# A nanobody against a Halolactibacillus DUF3006 protein

The starting design is a 116-residue nanobody (VHH) set against the strands and helices of a DUF3006 domain-containing protein from Halolactibacillus. The target sequence may represent just one domain of that protein.

Target sequence: MKTVAVIDRFSDQDTAVILVESVQKEFVVKQAELPQEAKPNDYLDVEIIGQTLRIIGINHEETSSRKTSIQDKMAKLRAKNSGVSRRRR

Starting design: EVKLVESGGGLVQPGGSLRLSCAASGSIFFLFAIGWYRQTPGKQRDLVADIVNGVGINYGDSVKGRFTISRDNTKNTVYLQMNSLKPEDTAVYYCYGLTFLGDEYWGQGTQVTVSS

This is the structural model for those sequences.
Amino acid sequence: MKTVAVIDRFSDQDTAVILVESVQKEFVVKQAELPQEAKPNDYLDVEIIGQTLRIIGINHEETSSRKTSIQDKMAKLRAKNSGVSRRRR
Amino acid sequence: EVKLVESGGGLVQPGGSLRLSCAASGSIFFLFAIGWYRQTPGKQRDLVADIVNGVGINYGDSVKGRFTISRDNTKNTVYLQMNSLKPEDTAVYYCYGLTFLGDEYWGQGTQVTVSS
């Protein structure tokens, strides 16, 4: 099954935790299996084969889109109560 | 379906303590952010405390040192310990969750009233 995943974090020196929302599972992989430029909070194209995760590559479009959406929502939540909204809707 | 359910609100005297709980139900396991916001009538919601992936724990300036947020992974629950409560802390407190897919969830709100 091909789906999108997110890098939650790097753990210790050689592993990473990958979250796959579509199956509600986390996977632990070697960092060497990741594209060289992959970072926490990057989104990946992945394939689930049985109980294993195959990393296809960084999904740059999803990474950009999700980071922007999440940042916008966090910014709206974190806006101080100034009495006058300065943020566009 | 995912729901956030708050509990623990109530009436307390200044200087007192309360502990709020927020339990997530359903399949919500991968939260980018979870925490507490509060609202007084006629004002916008303000950050009280949250836990944000990649950032850690954050507090609003007015509650630092008095409030503590924590998470119990075994019960899929987040807590807000509120100490040294002041009348200014009177508000409806909402649990908030944001998934890695960008979906937002709000609880129903629980009233906290600090009155002498």

Residues are numbered sequentially along each chain, without an antibody numbering scheme. On the strand side, the binder's CDR1 touches target L19 and Q24, while F100 and L101 of CDR3 lie against target V6, L19 and E21. On the helical side, binder F32, A33, Y37, Y96, L98 and W106 cover target I70, K73, M74 and L77, and binder D50 forms a salt bridge with target R78.

All structures and outcomes here are computed rather than measured, with binding predicted from a model's score for the interface. Each step is compared with the working design, the best one up to that point.

## CDR3 and the target's strands

Q: What happens when the neighbouring CDR3 substitutions F100M and L101E are made together?

A: Predicted binding is weaker, and the starting design stays. Binder F100 had packed against target V6 and L19, and L101 against E21 and R66, with backbone hydrogen bonds to Y43 and R66 respectively. The variant cannot be placed with confidence, so its contacts are unknown. A glutamate near target E21 could be repelled, but neither substitution can be blamed alone.

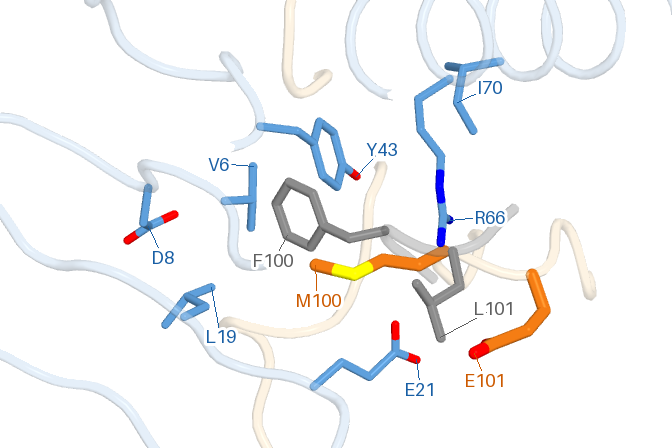
F100M and L101E near target V6, L19, E21, Y43 and R66, with old side chains in gray, new ones in orange and target residues in blue. Dashes in these pictures mark polar contacts in a single prediction; the description keeps to bonds found in a majority of the models.

Q: How does L101F, in CDR3, compare with the starting design?

A: It is predicted to bind more tightly and becomes the working design. Phenylalanine keeps the leucine's contacts with target E21 and R66, including the backbone hydrogen bond, and also reaches A5, V6, L19 and Y43. The broad ring probably covers a largely nonpolar patch that leucine leaves exposed.

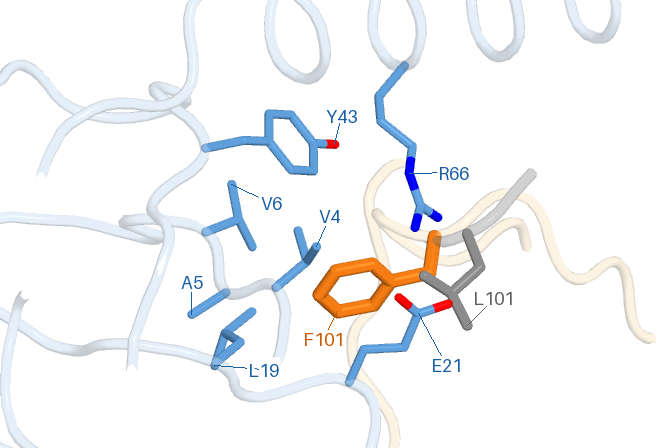
L101F among target V4, A5, V6, L19, E21, Y43 and R66.

Q: What does T99V do in the same loop?

A: The variant is expected to be a weaker binder and is dropped. Binder T99 only grazes target I70, and valine makes no lasting contact. Elsewhere, binder F30 picks up target V20 and E21, while F101 loses L19. Swapping a hydroxyl for a methyl may alter the loop's shape, though the contacts give no clear cause.

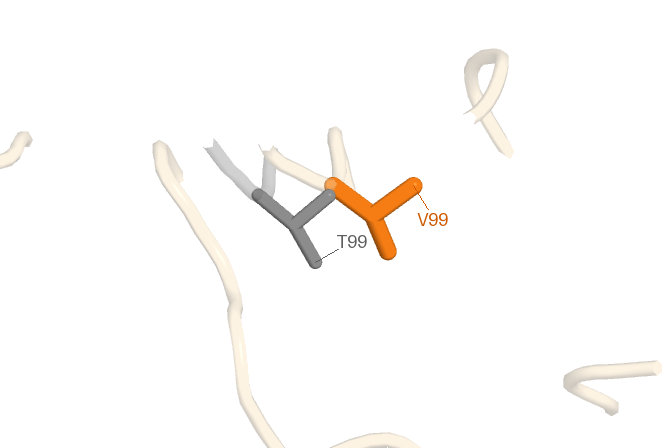
T99V, with no target residue near enough to be drawn.

## The helical face

Q: How does the design fare with F32L in CDR1 and D50H in CDR2?

A: It is inferior by the score, so neither is kept. Leucine still packs on target I70, as F32 did. Histidine rests on target M74 but gives up the salt bridge from D50 to target R78, and binder L98 loses target K73. The missing charge pair is a plausible cause, although the smaller residue at 32 may also contribute.

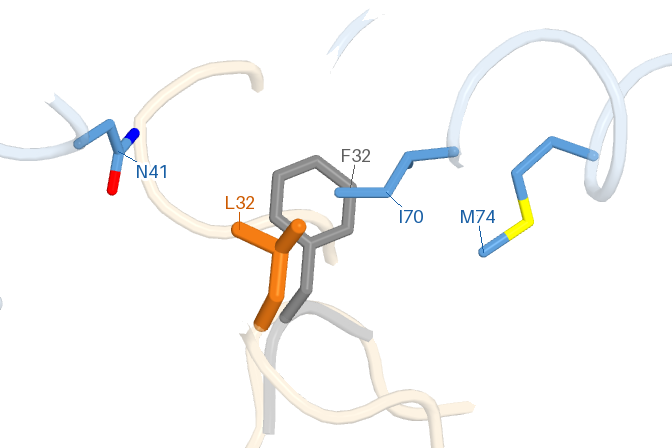
F32L beside target N41, I70 and M74.

Q: What follows from pairing D50Y in CDR2 with L98F in CDR3?

A: The pair is predicted to bind more weakly and is set aside. Tyrosine trades the salt bridge for packing on target M74 and R78 and a hydrogen bond to R78. F98 touches the same target residues as leucine: I70, K73 and M74.

Binder E104 gains a salt bridge to target K73, and binder N53 a hydrogen bond to the backbone of target D8. However, binder A33 loses target M74, and F101 loses A5 and L19. Either the lost charge at 50 or the added bulk could be responsible.

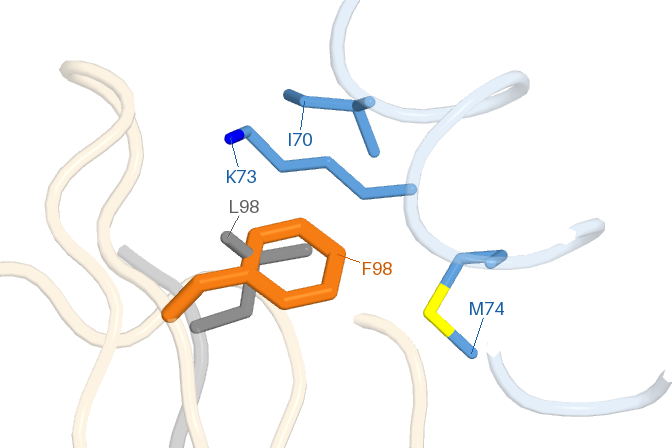
L98F against target I70, K73 and M74.

Q: What is the effect of F32Y in CDR1?

A: Predicted binding is about the same, and F32 stays. Both rings pack on target I70, so there appears to be room for the hydroxyl but little use for it. Binder F100 gains contact with target D8, while F101 loses target A5.

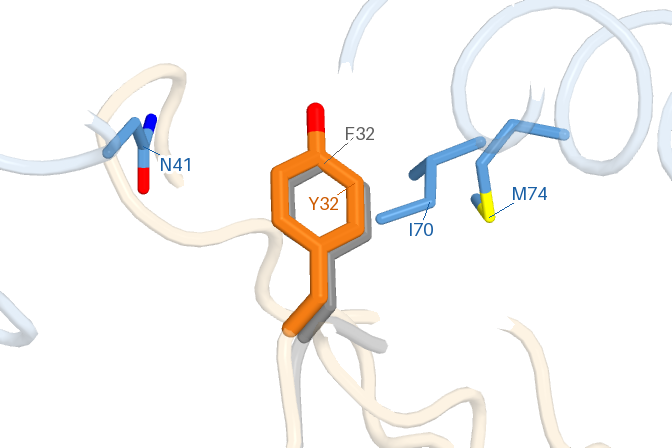
F32Y beside target N41, I70 and M74.

## CDR1 and CDR3 around target L19

Q: Where does F101V, in CDR3, leave the design?

A: Predicted binding is weaker, so phenylalanine remains. Valine touches only target E21, losing the packing on A5, V6, L19, Y43 and R66 and the backbone hydrogen bond to R66. Binder N53 gains a hydrogen bond to target D8. Valine is nonpolar but seems too short to span the patch.

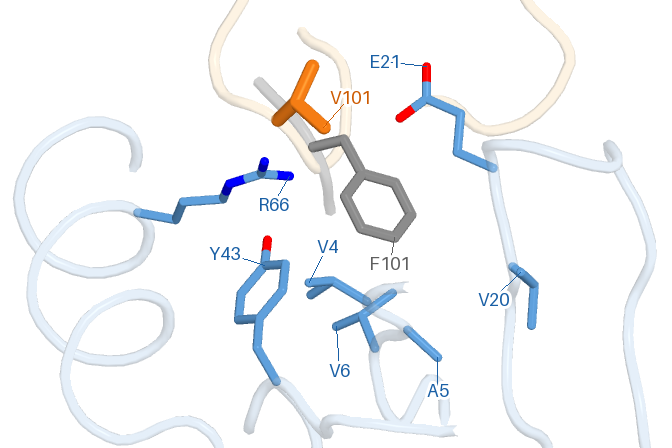
F101V near target V4, A5, V6, V20, E21, Y43 and R66.

Q: What comes of I28W in CDR1?

A: The score is essentially unchanged, and the substitution is not adopted. Binder I28 just brushes target Q24, and tryptophan finds no stable partner, although binder N53 and F100 both pick up target D8. A large ring probably adds little where it does not rest on the target.

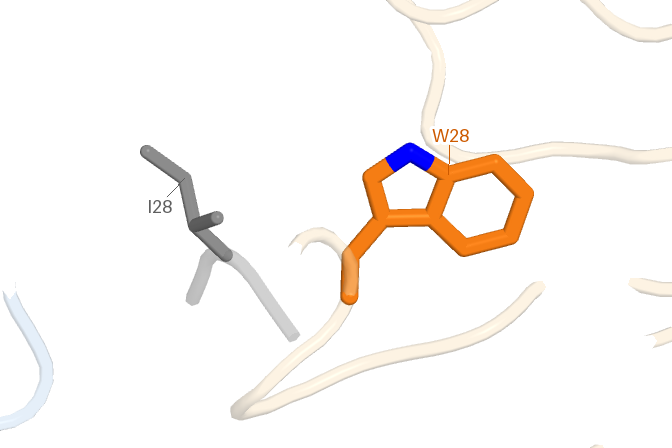
I28W, with no target residue within drawing range.

Q: And F30L, further along CDR1?

A: This variant is expected to be a stronger binder and becomes the working design. Binder F30 packed on target L19, Q24 and K25, and leucine keeps L19 and Q24. Losing a contact does not itself explain the gain. The smaller side chain may let the neighbouring CDR3 settle better, since F101 in this design also reaches target V4 and V20.

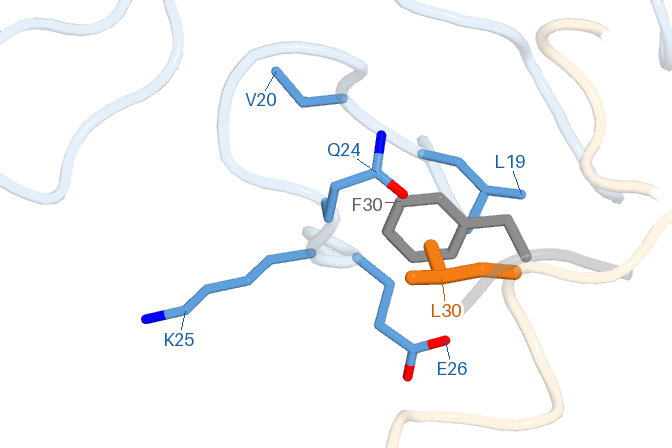
F30L near target L19, V20, Q24, K25 and E26.

Q: With L30 in place, what does F101L do in CDR3?

A: The design is predicted to bind much more weakly, and F101 is retained. Leucine keeps target E21 and the backbone hydrogen bond to R66, and packs on R66 as well. It loses V4, A5, V6, L19, V20 and Y43. Because the hydrogen bond survives, the loss most likely comes from side-chain packing.

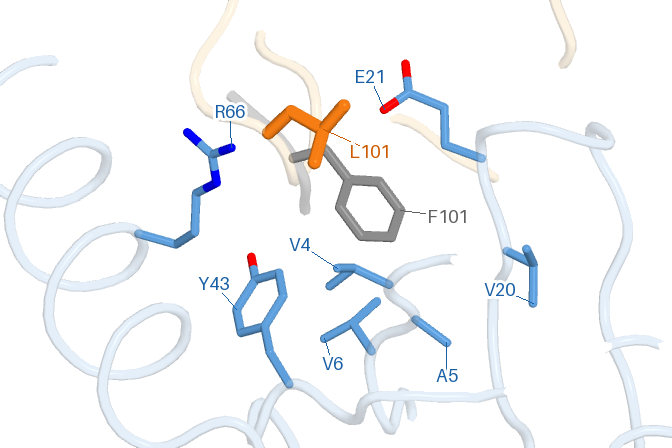
F101L near target V4, A5, V6, V20, E21, Y43 and R66.

## The loops between strand and helix

Q: How does G102A in CDR3 compare?

A: It is level by the score and is not taken up at this step. Alanine makes the same backbone hydrogen bond to target K73 as glycine, and binder F101 adds packing on target R66. A bond made through the main chain can evidently accommodate the extra methyl.

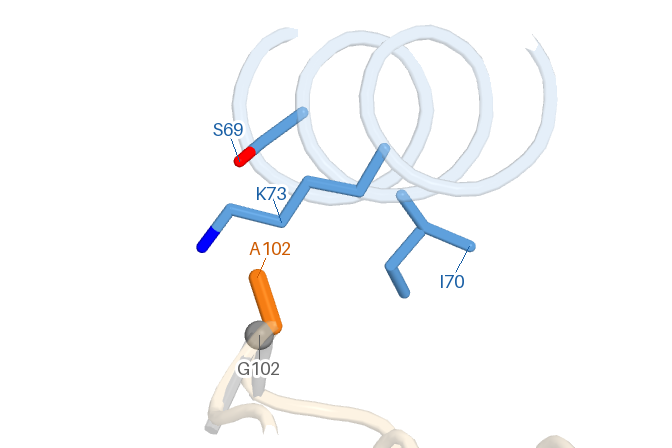
G102A beside target S69, I70 and K73.

Q: What happens when V52L in CDR2 accompanies F101L in CDR3?

A: Predicted binding is far weaker, and both are discarded. Binder V52 had only marginal contact with target M74 and R78, whereas F101 covered the strand patch. No reliable pose emerges for the variant. F101L alone caused a large drop in this same working design, so it could account for the result, leaving the effect of V52L unknown.

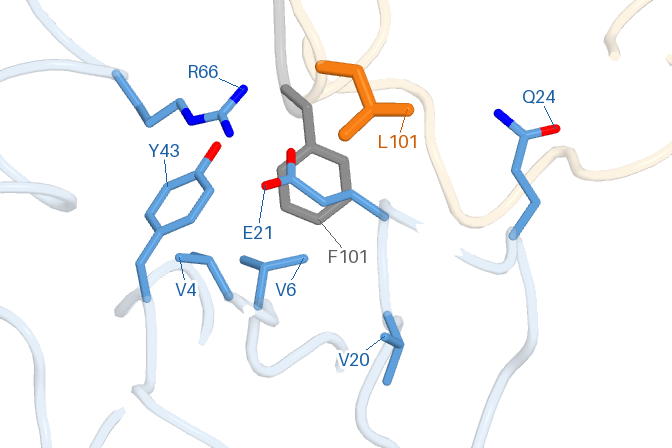
F101L near target V4, V6, V20, E21, Q24, Y43 and R66.

Q: What does the CDR3 substitution F101S bring?

A: It is expected to be a much weaker binder and is not kept. Serine hydrogen-bonds to target E21 and R66, but the ring's packing across the strands disappears. Binder F100 adds a backbone hydrogen bond to target E21, and binder F29 packs on target E26. These new contacts apparently cannot replace the burial of nonpolar surface.

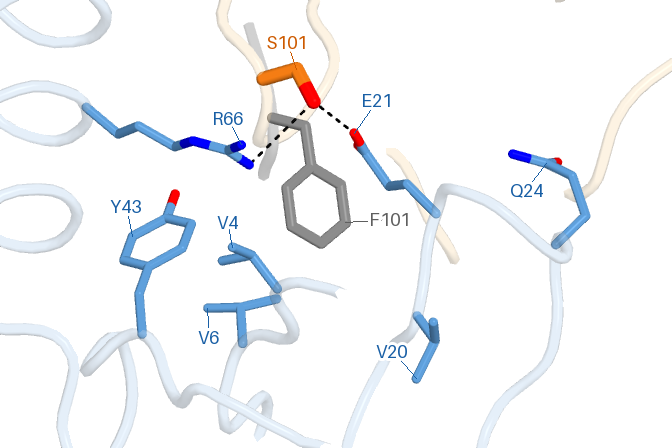
F101S near target V4, V6, V20, E21, Q24, Y43 and R66.

Q: What results from combining F29S in CDR1 with G102A in CDR3?

A: The combination is superior by the score, and both substitutions enter the working design. Binder F29 skimmed target D8, L19 and E26, and serine skims just L19 and E26. A102 keeps the backbone hydrogen bond to target K73, while binder L98 gains packing on target I70.

G102A alone made no clear difference, which points to F29S or to the two acting together. Replacing a little-used ring with a small polar group may help the loops settle, but the contacts do not establish this.

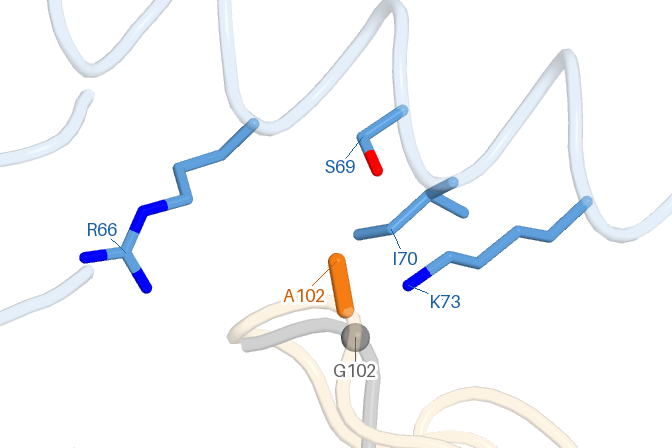
G102A beside target R66, S69, I70 and K73.

## Around the target's charged residues

Q: How do F32L in CDR1 and E104H in CDR3 fare together?

A: They are far inferior by the score, and the working design stands. Leucine preserves the contact of F32 with target I70. Binder E104 lay against target K73, whereas histidine has no consistent partner. Removing a negative charge beside that lysine may be costly, but F32L is never tried alone and could share the responsibility.

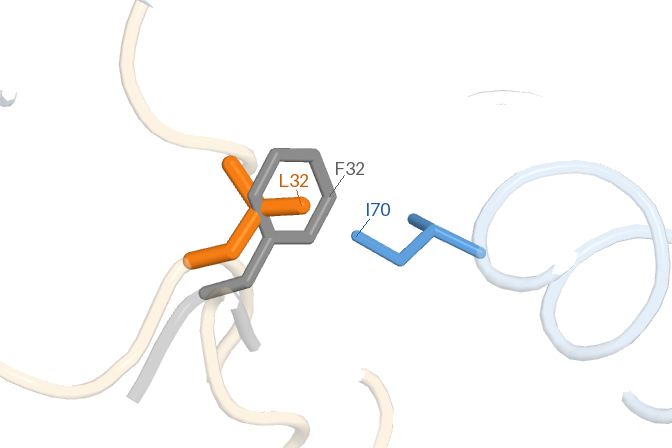
F32L beside target I70.

Q: What does F101L do now that S29 and A102 are present?

A: Predicted binding is much weaker, so F101 stays. Leucine again holds only target E21 and R66, backbone hydrogen bond included, and gives up V4, A5, V6, L19, V20 and Y43. Binder N53 gains a hydrogen bond to target D8. The substitutions at 29 and 102 do not seem to lessen the need for the ring.

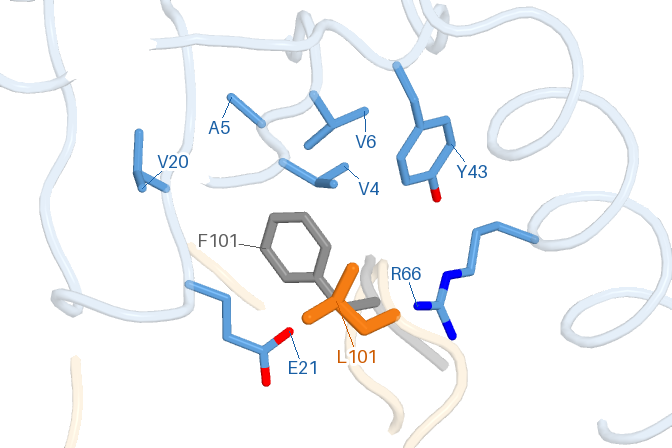
F101L among target V4, A5, V6, V20, E21, Y43 and R66.

Q: What is the outcome of F100K in CDR3?

A: The variant is predicted to bind about as well, and F100 is kept. Phenylalanine packs on target V6, D8 and L19. Lysine loses V6 but forms a salt bridge with D8, retaining L19 and the backbone hydrogen bond to Y43. Binder F32 also gains target M74. The charge pair plausibly offsets the lost ring, while lysine's carbon chain still supplies some packing.

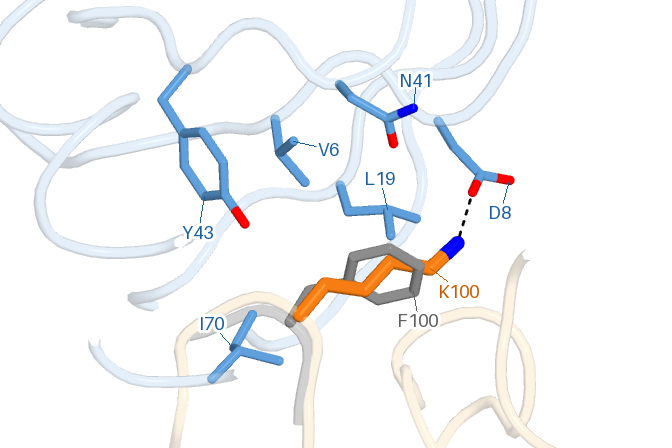
F100K near target V6, D8, L19, N41, Y43 and I70.

Q: What does N53Q do in CDR2?

A: Predicted binding hardly moves, and N53 remains. Asparagine is in only light contact with target D8 and N41, while the longer glutamine hydrogen-bonds to D8. At the edge of the interface, such a bond may gain little over bonding to water.

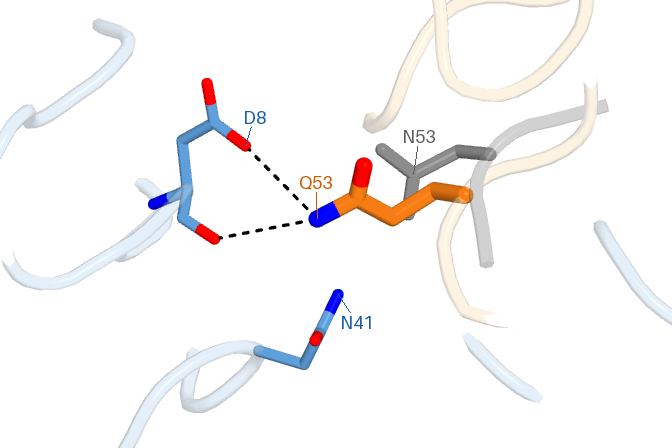
N53Q beside target D8 and N41.

## What the target wants from a binder

The best design overall comes from step 14 and carries F29S, F30L, L101F and G102A. It is predicted to bind far more tightly than the starting design, and its interface is modelled with confidence.

Final design: EVKLVESGGGLVQPGGSLRLSCAASGSISLLFAIGWYRQTPGKQRDLVADIVNGVGINYGDSVKGRFTISRDNTKNTVYLQMNSLKPEDTAVYYCYGLTFFADEYWGQGTQVTVSS

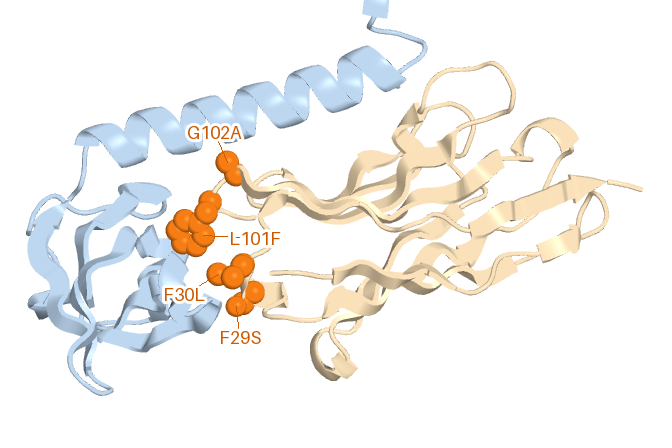
The whole final complex, with the target in pale blue, the binder in pale orange and the side chains that differ from the start as orange spheres.

Most clearly, the predictions favor phenylalanine at binder position 101, spread over target V4, A5, V6, L19, V20, E21 and Y43. Leucine, valine and serine all do worse there. Position 100 accepts either phenylalanine or a lysine paired with target D8, and 102 accepts glycine or alanine. The backbone hydrogen bonds from these CDR3 positions to target Y43, R66 and K73 persist from the starting design to the final one.

In CDR1, the predictions favor leucine over phenylalanine at 30, against target L19 and Q24, and serine at 29, at least alongside A102. Phenylalanine and tyrosine serve equally at 32, on target I70.

On the helical face, binder A33, L98, Y37, Y96 and W106 provide nonpolar cover for target I70, M74 and L77, though none is tested alone. The predictions also lean toward keeping acidic binder D50 and E104 opposite target R78 and K73, with the caveat that each is only replaced as part of a pair. Binder D103 sits near the like-charged target E21 and remains untested.

The changes to avoid, by these predictions, are shrinking residue 101, replacing T99 with valine and, less certainly, removing those two acidic partners. Extra bulk at 28 or an added hydrogen bond at 53 brings no predicted gain.